The target is PurQ, a subunit of phosphoribosylformylglycinamidine synthase from Pyrobaculum aerophilum.

Target sequence: MRIAVLKFPGTNGDYDVLRALELAGARGELVWYRDYAAGKYDAVVLAGGFSYGDRLRAGAIAAATKAMDHVREDAERGVPVLGICNGFQILTEAGLLPGALIPNDPPGFISRWVAVRVVDTRTPFTYLYEEGEVVYMPIAHGEGRYVPAGEYKAAFKYVDNPNGSYDNVAGVYEKNVLGLMPHPERAVDPHVSRRGAGGLKLWLGLISWLRR

The starting design, a 94-residue minibinder: QVKLDKTAKALVEVLVGMGWATFDPETGELILIRPTNPEDQKEYKDLLEMFAEAEGYDVEKTDPEKVKEKAEEKGVDTSGLTIAEQVLFMALAQ

Modelled complex:
Amino acid sequence: MRIAVLKFPGTNGDYDVLRALELAGARGELVWYRDYAAGKYDAVVLAGGFSYGDRLRAGAIAAATKAMDHVREDAERGVPVLGICNGFQILTEAGLLPGALIPNDPPGFISRWVAVRVVDTRTPFTYLYEEGEVVYMPIAHGEGRYVPAGEYKAAFKYVDNPNGSYDNVAGVYEKNVLGLMPHPERAVDPHVSRRGAGGLKLWLGLISWLRR
Amino acid sequence: QVKLDKTAKALVEVLVGMGWATFDPETGELILIRPTNPEDQKEYKDLLEMFAEAEGYDVEKTDPEKVKEKAEEKGVDTSGLTIAEQVLFMALAQ
């Protein structure tokens, strides 16, 4: 089992993802974007964060790399792909997920724990949740407002919309590709997490899926 | 204002936000302010190389003389520029 944690210039959420995978009983591999090749990995995680602030423009550069052509090839073969926060933005910019992420309404950076409802459990990342289950995950973004571009499939919705996302959408999916703005990698340890371990089932789900 | 392609616009915004360039939207003039500390130098280099690859230039495999020739054809002064920086100035030359 090989789980790539895909690293671009400025990625800073990659170690949180490695820790989340470890707590769920797996090991991730940090893969520098220039070294990513199709057909080598059983799953791919695009971690969030950009060391220069939350800037969608940097995600647009990452989306245009050859690495994302290889990720697209793997996604077309059914490889699970997860994009968290900035990683979600990269997936929309690369066309692996519909829609766009634009500045928050009201404008400004938000950082807090939010309640998120699982509204679709038919993905590798959500099938261990109960449909309608409410969990808490932290958010940290200034450009997390989802806007649809045609049809989309919601996987997660905010209970109390923090950023003006269309229809309370917190995350969407297409086949085995999922993107979300909340950080499930930061909601995995009930001993240190203020609002529980509501992200842990996402990681356990991925690992259970890959072991099938 | 000078119109930039999406990836060039994204790079210019990051460079300006980090203090690694100034950009005049009226004239399209970009002036690089390269960082001096080693950590920022690495981030600057990695970011520029990612941009070059997004523009179709593999900085490890690309012939530097071919990039230089193309950049000079577009009126870029290539003196003291890395391959990735030449690609950026080529993208700005419109």
């Amino acid at each position: 089992m090989r789980i790539a944690v895909l690293k671009f210039p400025g990625t800073n959420g990659d170690y949180d993802v490695l820790r989340a995978l470890e707590l769920a009983g797996a090991r991730g591999e940090l893969v520098w974007y220039r070294d990513y090749a199709a057909g080598k990995y059983d799953a791919v995680v695009l971690a969030g964060g950009f060391s220069y602030g939350d800037r969608l423009r940097a995600g647009a550069i990452a989306a245009a790399t050859k690495a994302m052509d290889h990720v697209r090839e793997d996604a077309e073969r059914g490889v699970p792909v997860l994009g968290i926060c900035n990683g979600f933005q990269i997936l929309t910019e690369a066309g692996l997920l519909p829609g766009a992420l634009i500045p928050n309404d009201p404008p400004g950076f938000i950082s807090r724990w939010v309640a998120v409802r699982v509204v679709d459990t038919r993905t590798p990342f959500t099938y261990l949740y109960e449909e309608g289950e409410v969990v808490y995950m932290p958010i940290a973004h200034g450009e997390g407002r989802y806007v649809p571009a045609g049809e989309y499939k919601a996987a997660f919705k905010y209970v109390d919309n923090p950023n003006g996302s269309y229809d309370n959408v917190a995350g969407v999916y297409e086949k085995n590709v999922l993107g979300l703005m909340p950080h499930p990698e930061r909601a995995v340890d009930p001993h240190v997490s203020r609002r529980g371990a509501g992200g842990l089932k996402l990681w356990l789900g991925l690992i259970s899926w890959l072991r099938r | 204002q000078v119109k930039l392609d999406k990836t060039a616009k994204a790079l210019v915004e990051v460079l300006v936000g980090m203090g690694w360039a100034t950009f005049d939207p009226e004239t399209g003039e970009l002036i690089l302010i390269r960082p001096t500390n080693p950590e920022d130098q690495k981030e600057y280099k990695d970011l520029l190389e990612m941009f070059a690859e997004a523009e179709g230039y593999d900085v490890e495999k690309t012939d530097p003389e071919k990039v230089k020739e193309k950049a000079e054809e577009k009126g870029v002064d290539t003196s003291g520029l890395t391959i990735a920086e030449q690609v950026l100035f080529m993208a700005l030359a419109q």

The target's site combines nonpolar and aromatic residues (F8, P9, W32, Y33, Y52, A58, I61, A64) with charged ones (R34, D54, R57, E93). The binder meets it mainly through helices 1 and 2. All structures and binding outcomes here are computed predictions rather than measurements. Each variant is made from, and compared with, the best design so far, called the template.

In binder helix 2, E43 hydrogen-bonds to target Y52, E49 forms a salt bridge with target R34, and A54 rests on target A64. Would you say E43I+E49Y+A54W pushes affinity up or down? Far down, by prediction. No reliable bound arrangement emerges, so contacts cannot explain it, though losing polar partners while adding bulk may spoil the fit.

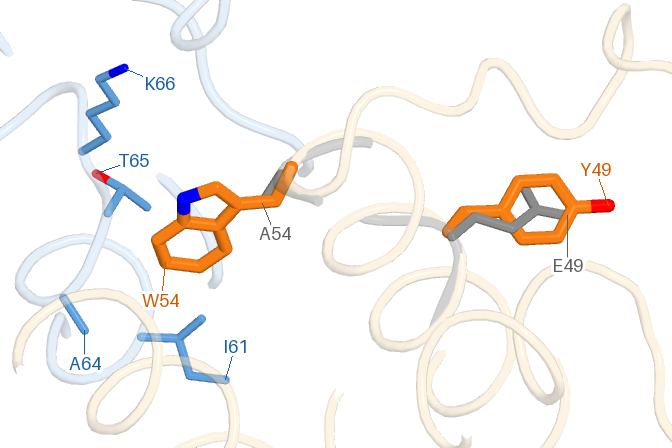
A54W and E49Y near target I61, A64, T65 and K66, with the old binder overlaid on the new pose, old side chains gray, new ones orange and target residues blue. These views use one predicted model apiece and draw its polar contacts as dashes; some don't hold up in repeat predictions, and the text doesn't count them.

Binder A10 lies against target R57 and I61, M18 against target Y52, and L47 grazes target P9 and I61. If the template acquires A10Q+M18V+L47Y, which way does binding move? Downward, the prediction says. Q10 hydrogen-bonds to the target backbone from R57 to I61, V18 meets target R55, and Y47 covers target P9, G10 and F50. Binder E13 loses its salt bridge to target R57, so the new contacts may come at the expense of existing ones.

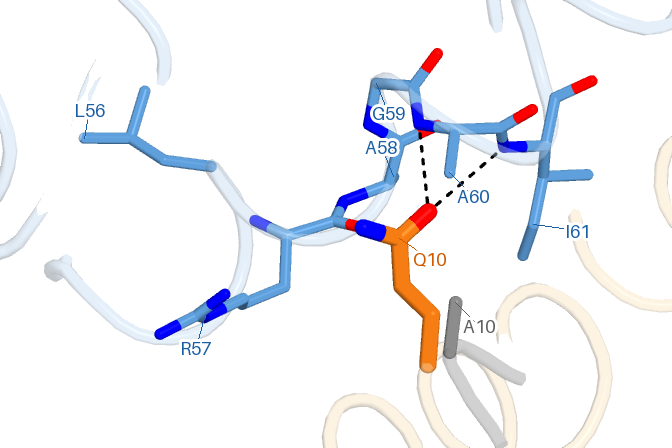
A10Q beside target residues L56 through I61.

Binder E49 and E53 both pair with target R34, while A10 touches target R57 and I61. Should we expect A10L+E49Q+E53W to boost binding? No, expect about the same. L10 keeps only target R57, Q49 brushes target Y33, and W53 spreads over target Y33, R34 and T65 through A67. That broad contact may offset the lost salt bridges.

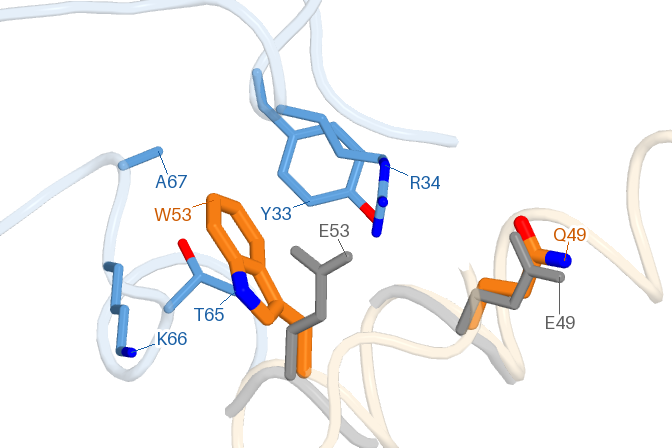
E53W and E49Q with target Y33, R34, T65, K66 and A67.

Binder K6 touches target A60 and pairs with target E93, and M50 nestles among target F8, P9, Y33, I61, A62 and T65. Is K6R+M50L a tighter or looser binder than the template? Neither; predicted affinity roughly matches. R6 retains the salt bridge, and L50 keeps much of the nonpolar contact and a backbone hydrogen bond to target Y33, which probably explains the tolerance.

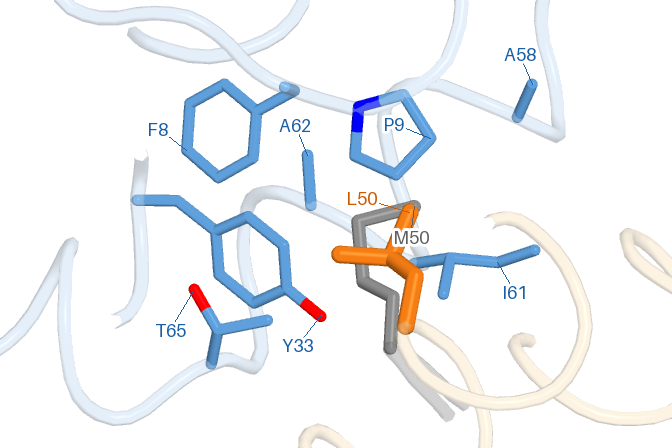
M50L among target F8, P9, Y33, I61, A62 and T65.

Binder F51 only skims target I61, and E43 bonds to target Y52. Is binding better after E43Y+F51V, or not? It is predicted to be worse. Y43 lies on target P9, G10 and Y52, and V51 meets target I61. Binder K6, however, loses target A60 and E93, suggesting an unhelpful shift of helix 1.

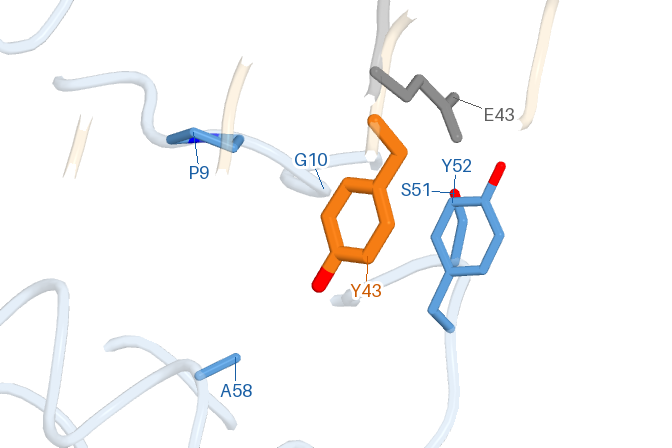
E43Y beside target P9, G10 and Y52.

In binder helix 1, V14 contacts target Y52, R55 and A58, and M18 also leans on that tyrosine. What is your guess: does V14I+M18R raise or lower affinity? Neither, as modelled. I14 sits against target D54, R57 and A58, while R18 hydrogen-bonds to target S51 and pairs with target D54. These polar contacts may only repay the cost of shedding water.

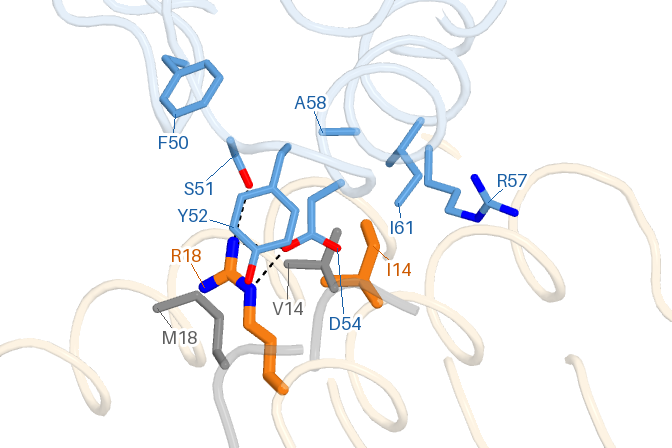
V14I and M18R with target S51, Y52, D54, R57 and A58.

Binder V14 and E43 both reach target Y52, and E53 pairs with target R34. Suppose the template takes V14Y+E43F+E53L: where does binding go? Down, in the prediction. Y14 meets target R55 and L56 but leaves A58, F43 covers target P9, G10, F50 and Y52, and L53 touches target Y33. Binder K6 again loses its partners, so the larger rings may displace helix 1.

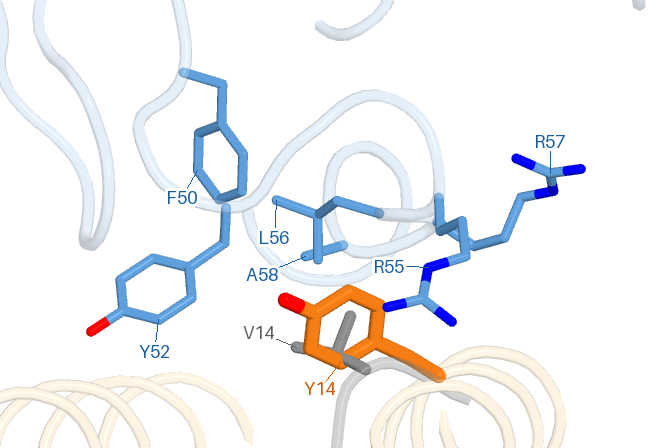
V14Y near target Y52, R55, L56 and A58.

Binder M18 and E43 both engage target Y52. Should M18K+E43L strengthen binding? Probably not; a decline is predicted, with some doubt. L43 finds target P9, but K18 hardly reaches target S51 through G53, and binder V14 also leaves target Y52. A looser hold on that loop may be the cost.

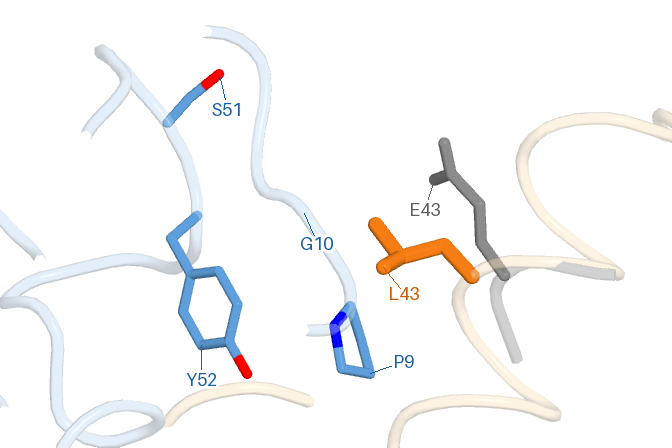
E43L near target P9, G10, S51 and Y52.

Binder E49 offers its negative charge to target R34. Does E49F alone bind more tightly or more loosely? Predicted affinity stays about level. F49 only grazes target Y33 and R34, which suggests this salt bridge is dispensable, although contacts also shift elsewhere.

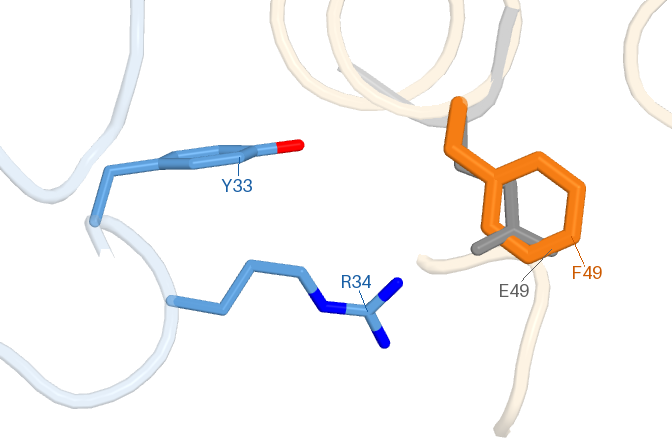
E49F beside target Y33 and R34.

Binder K6 meets target A60 and E93, D46 rests on target P9 and W32, and D58, in a binder loop, is just within reach of target R34. Does K6R+D46V+D58S improve binding, or not? It is predicted to be far worse. R6 and V46 keep the same partners and S58 has no lasting one, so the contacts hardly explain the drop. Since K6R is tolerated alongside M50L, suspicion falls on losing one or both aspartates.

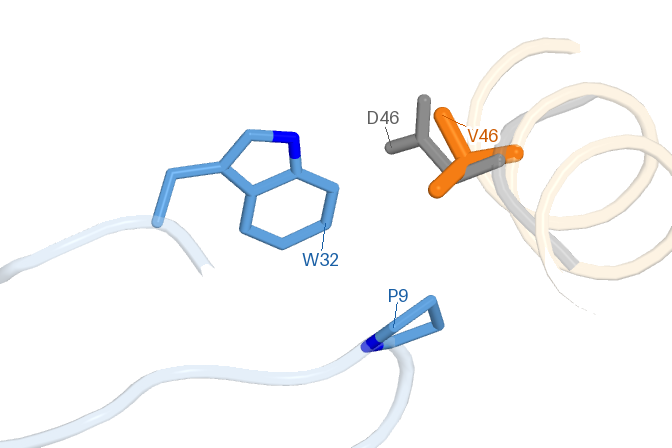
D46V against target P9 and W32.

Binder E43 bonds to target Y52, while L47, a helical turn away, skims target P9 and I61. Do you think E43L+L47Y sends affinity up or down? Slightly up, by prediction, and this variant becomes the template. Both new side chains settle on target P9, whose nonpolar ring plausibly suits leucine and an aromatic face. Each change also appears in an earlier variant that ranks lower, or probably so, so the accompanying changes seem to matter.

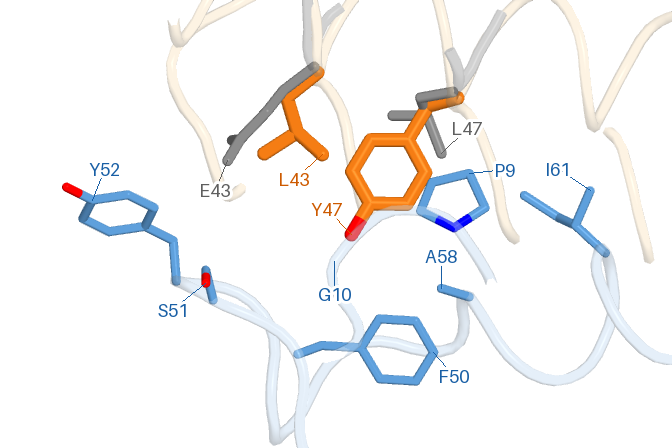
L47Y and E43L around target P9, G10, F50 and Y52.

Binder A10 still adjoins target R57 and I61, and M18 target Y52. Were the template to gain A10Y+M18T, how would binding move? Sharply downward, as computed. Y10 contacts target R57, A60 and I61, and T18 keeps target Y52, but binder K6 loses its partners and L11 leaves target I61. A tyrosine at position 10 may wedge helix 1 away.

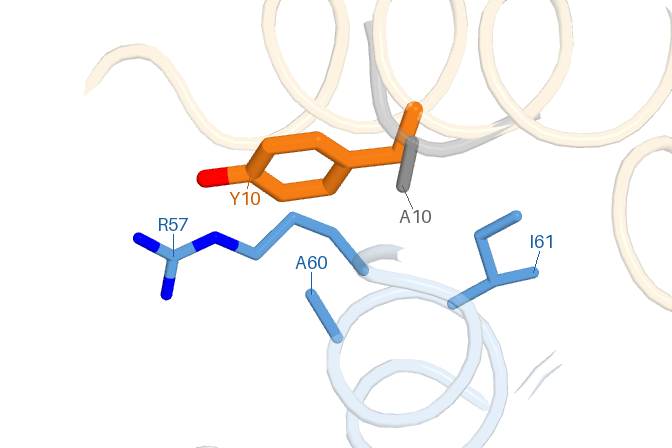
A10Y against target R57, A60 and I61.

In this template, binder V14 rests only on target A58. Can we expect a boost from V14I? No, predicted binding is essentially unchanged. I14 touches target L56 as well as A58, but one extra carbon apparently adds little.

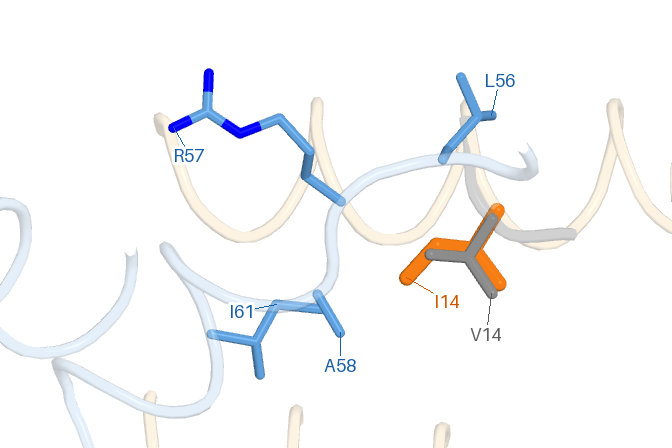
V14I beside target L56, R57, A58 and I61.

Binder E53 now lies against target K66 and hydrogen-bonds to its backbone, with V14 on target A58 and M18 on target Y52. Is V14I+M18Y+E53D tighter or looser than the template? Tighter, by prediction, and all three changes carry forward. I14 contacts target R57 and A58, and Y18 grazes target D54. D53 keeps the backbone bond and adds target Y33 and T65. The shorter acid may fit more snugly, though no variant isolates its effect.

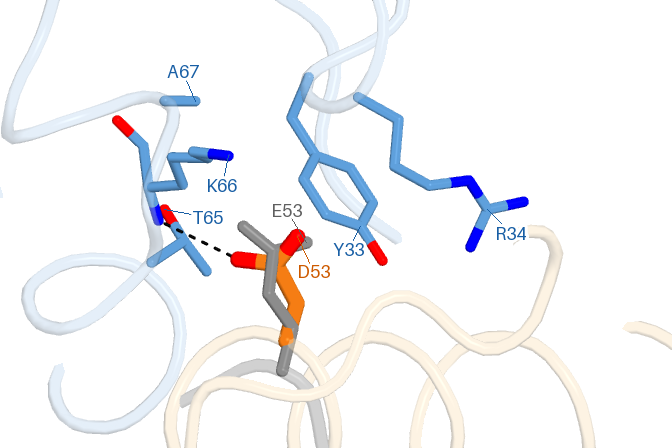
E53D with target Y33, T65 and K66.

Binder I33 sits in a loop with no lasting target contact. Is binding better after I33N, or not? Slightly better, as predicted, and the change joins the template. N33 makes no lasting contact either, so the interface offers no explanation; asparagine may simply suit the loop.

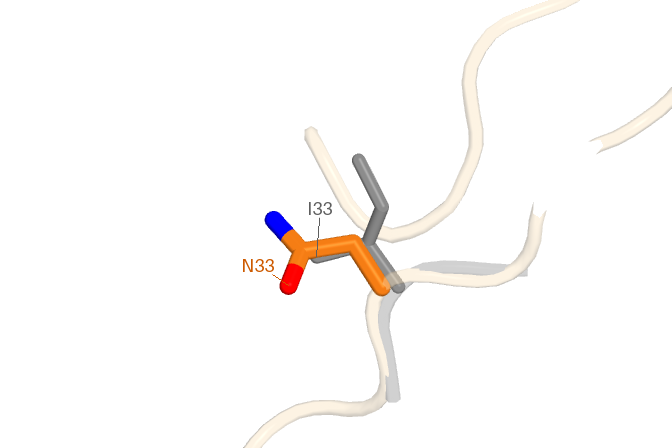
I33N, with no target residue close enough to be drawn.

Binder L43 and Y47 rest on target P9, while Y18 brushes target S51, Y52 and D54. In your view, does Y18K+L43K+Y47L move affinity up or down? Down, according to the prediction. All three new residues gather on target Y52, while binder L11 loses target I61 and I14 loses target A58. Contact with the tyrosine seems a poor substitute for the nonpolar contacts given up.

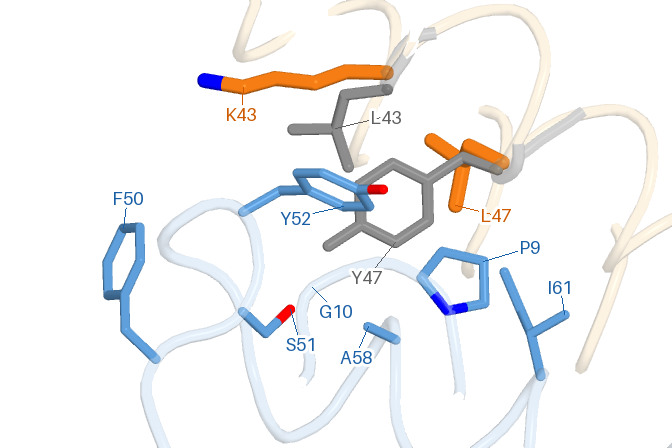
Y47L and L43K near target P9, G10, F50 and Y52.

The best design overall carries V14I+M18Y+I33N+E43L+L47Y+E53D and is predicted to bind far better than the start, with a confidently modelled interface.

Final sequence: QVKLDKTAKALVEILVGYGWATFDPETGELILNRPTNPEDQKLYKDYLEMFADAEGYDVEKTDPEKVKEKAEEKGVDTSGLTIAEQVLFMALAQ

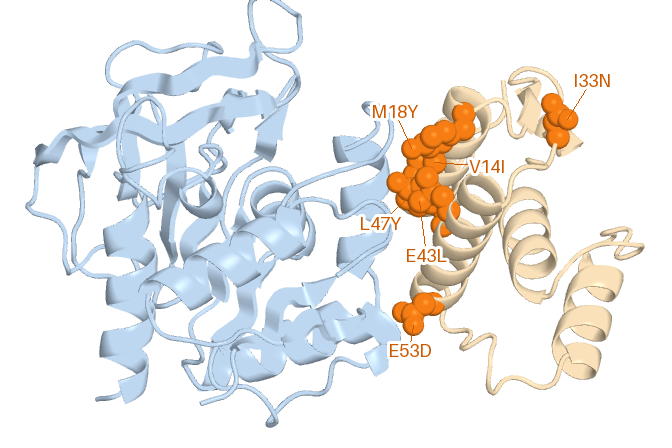
The final complex, with the target pale blue, the binder pale orange and side chains that differ from the start as orange spheres.

Against this target, the predictions favor a nonpolar center with polar partners around it. On binder helix 2, that means methionine or leucine at 50 against target F8, P9, Y33 and I61, and leucine at 43 together with tyrosine at 47 on target P9. The best design also places aspartate at 53 by the backbone of target K66 and keeps a small alanine at 54. Binder E49 and E60 pair with target R34, though E49 appears replaceable.

On binder helix 1, the favored arrangement has A10 and L11 on target I61, valine or isoleucine at 14 on target A58, and a positive residue at 6 for target E93. Away from the interface, asparagine is slightly preferred at binder position 33.

The warnings all come from combined changes, so they are less certain. The predictions disfavor binders with tyrosine at 10 or 14, glutamine at 10, aromatic rings at 43, tryptophan at 54 or lysine at 18, and those that give up both D46 and D58.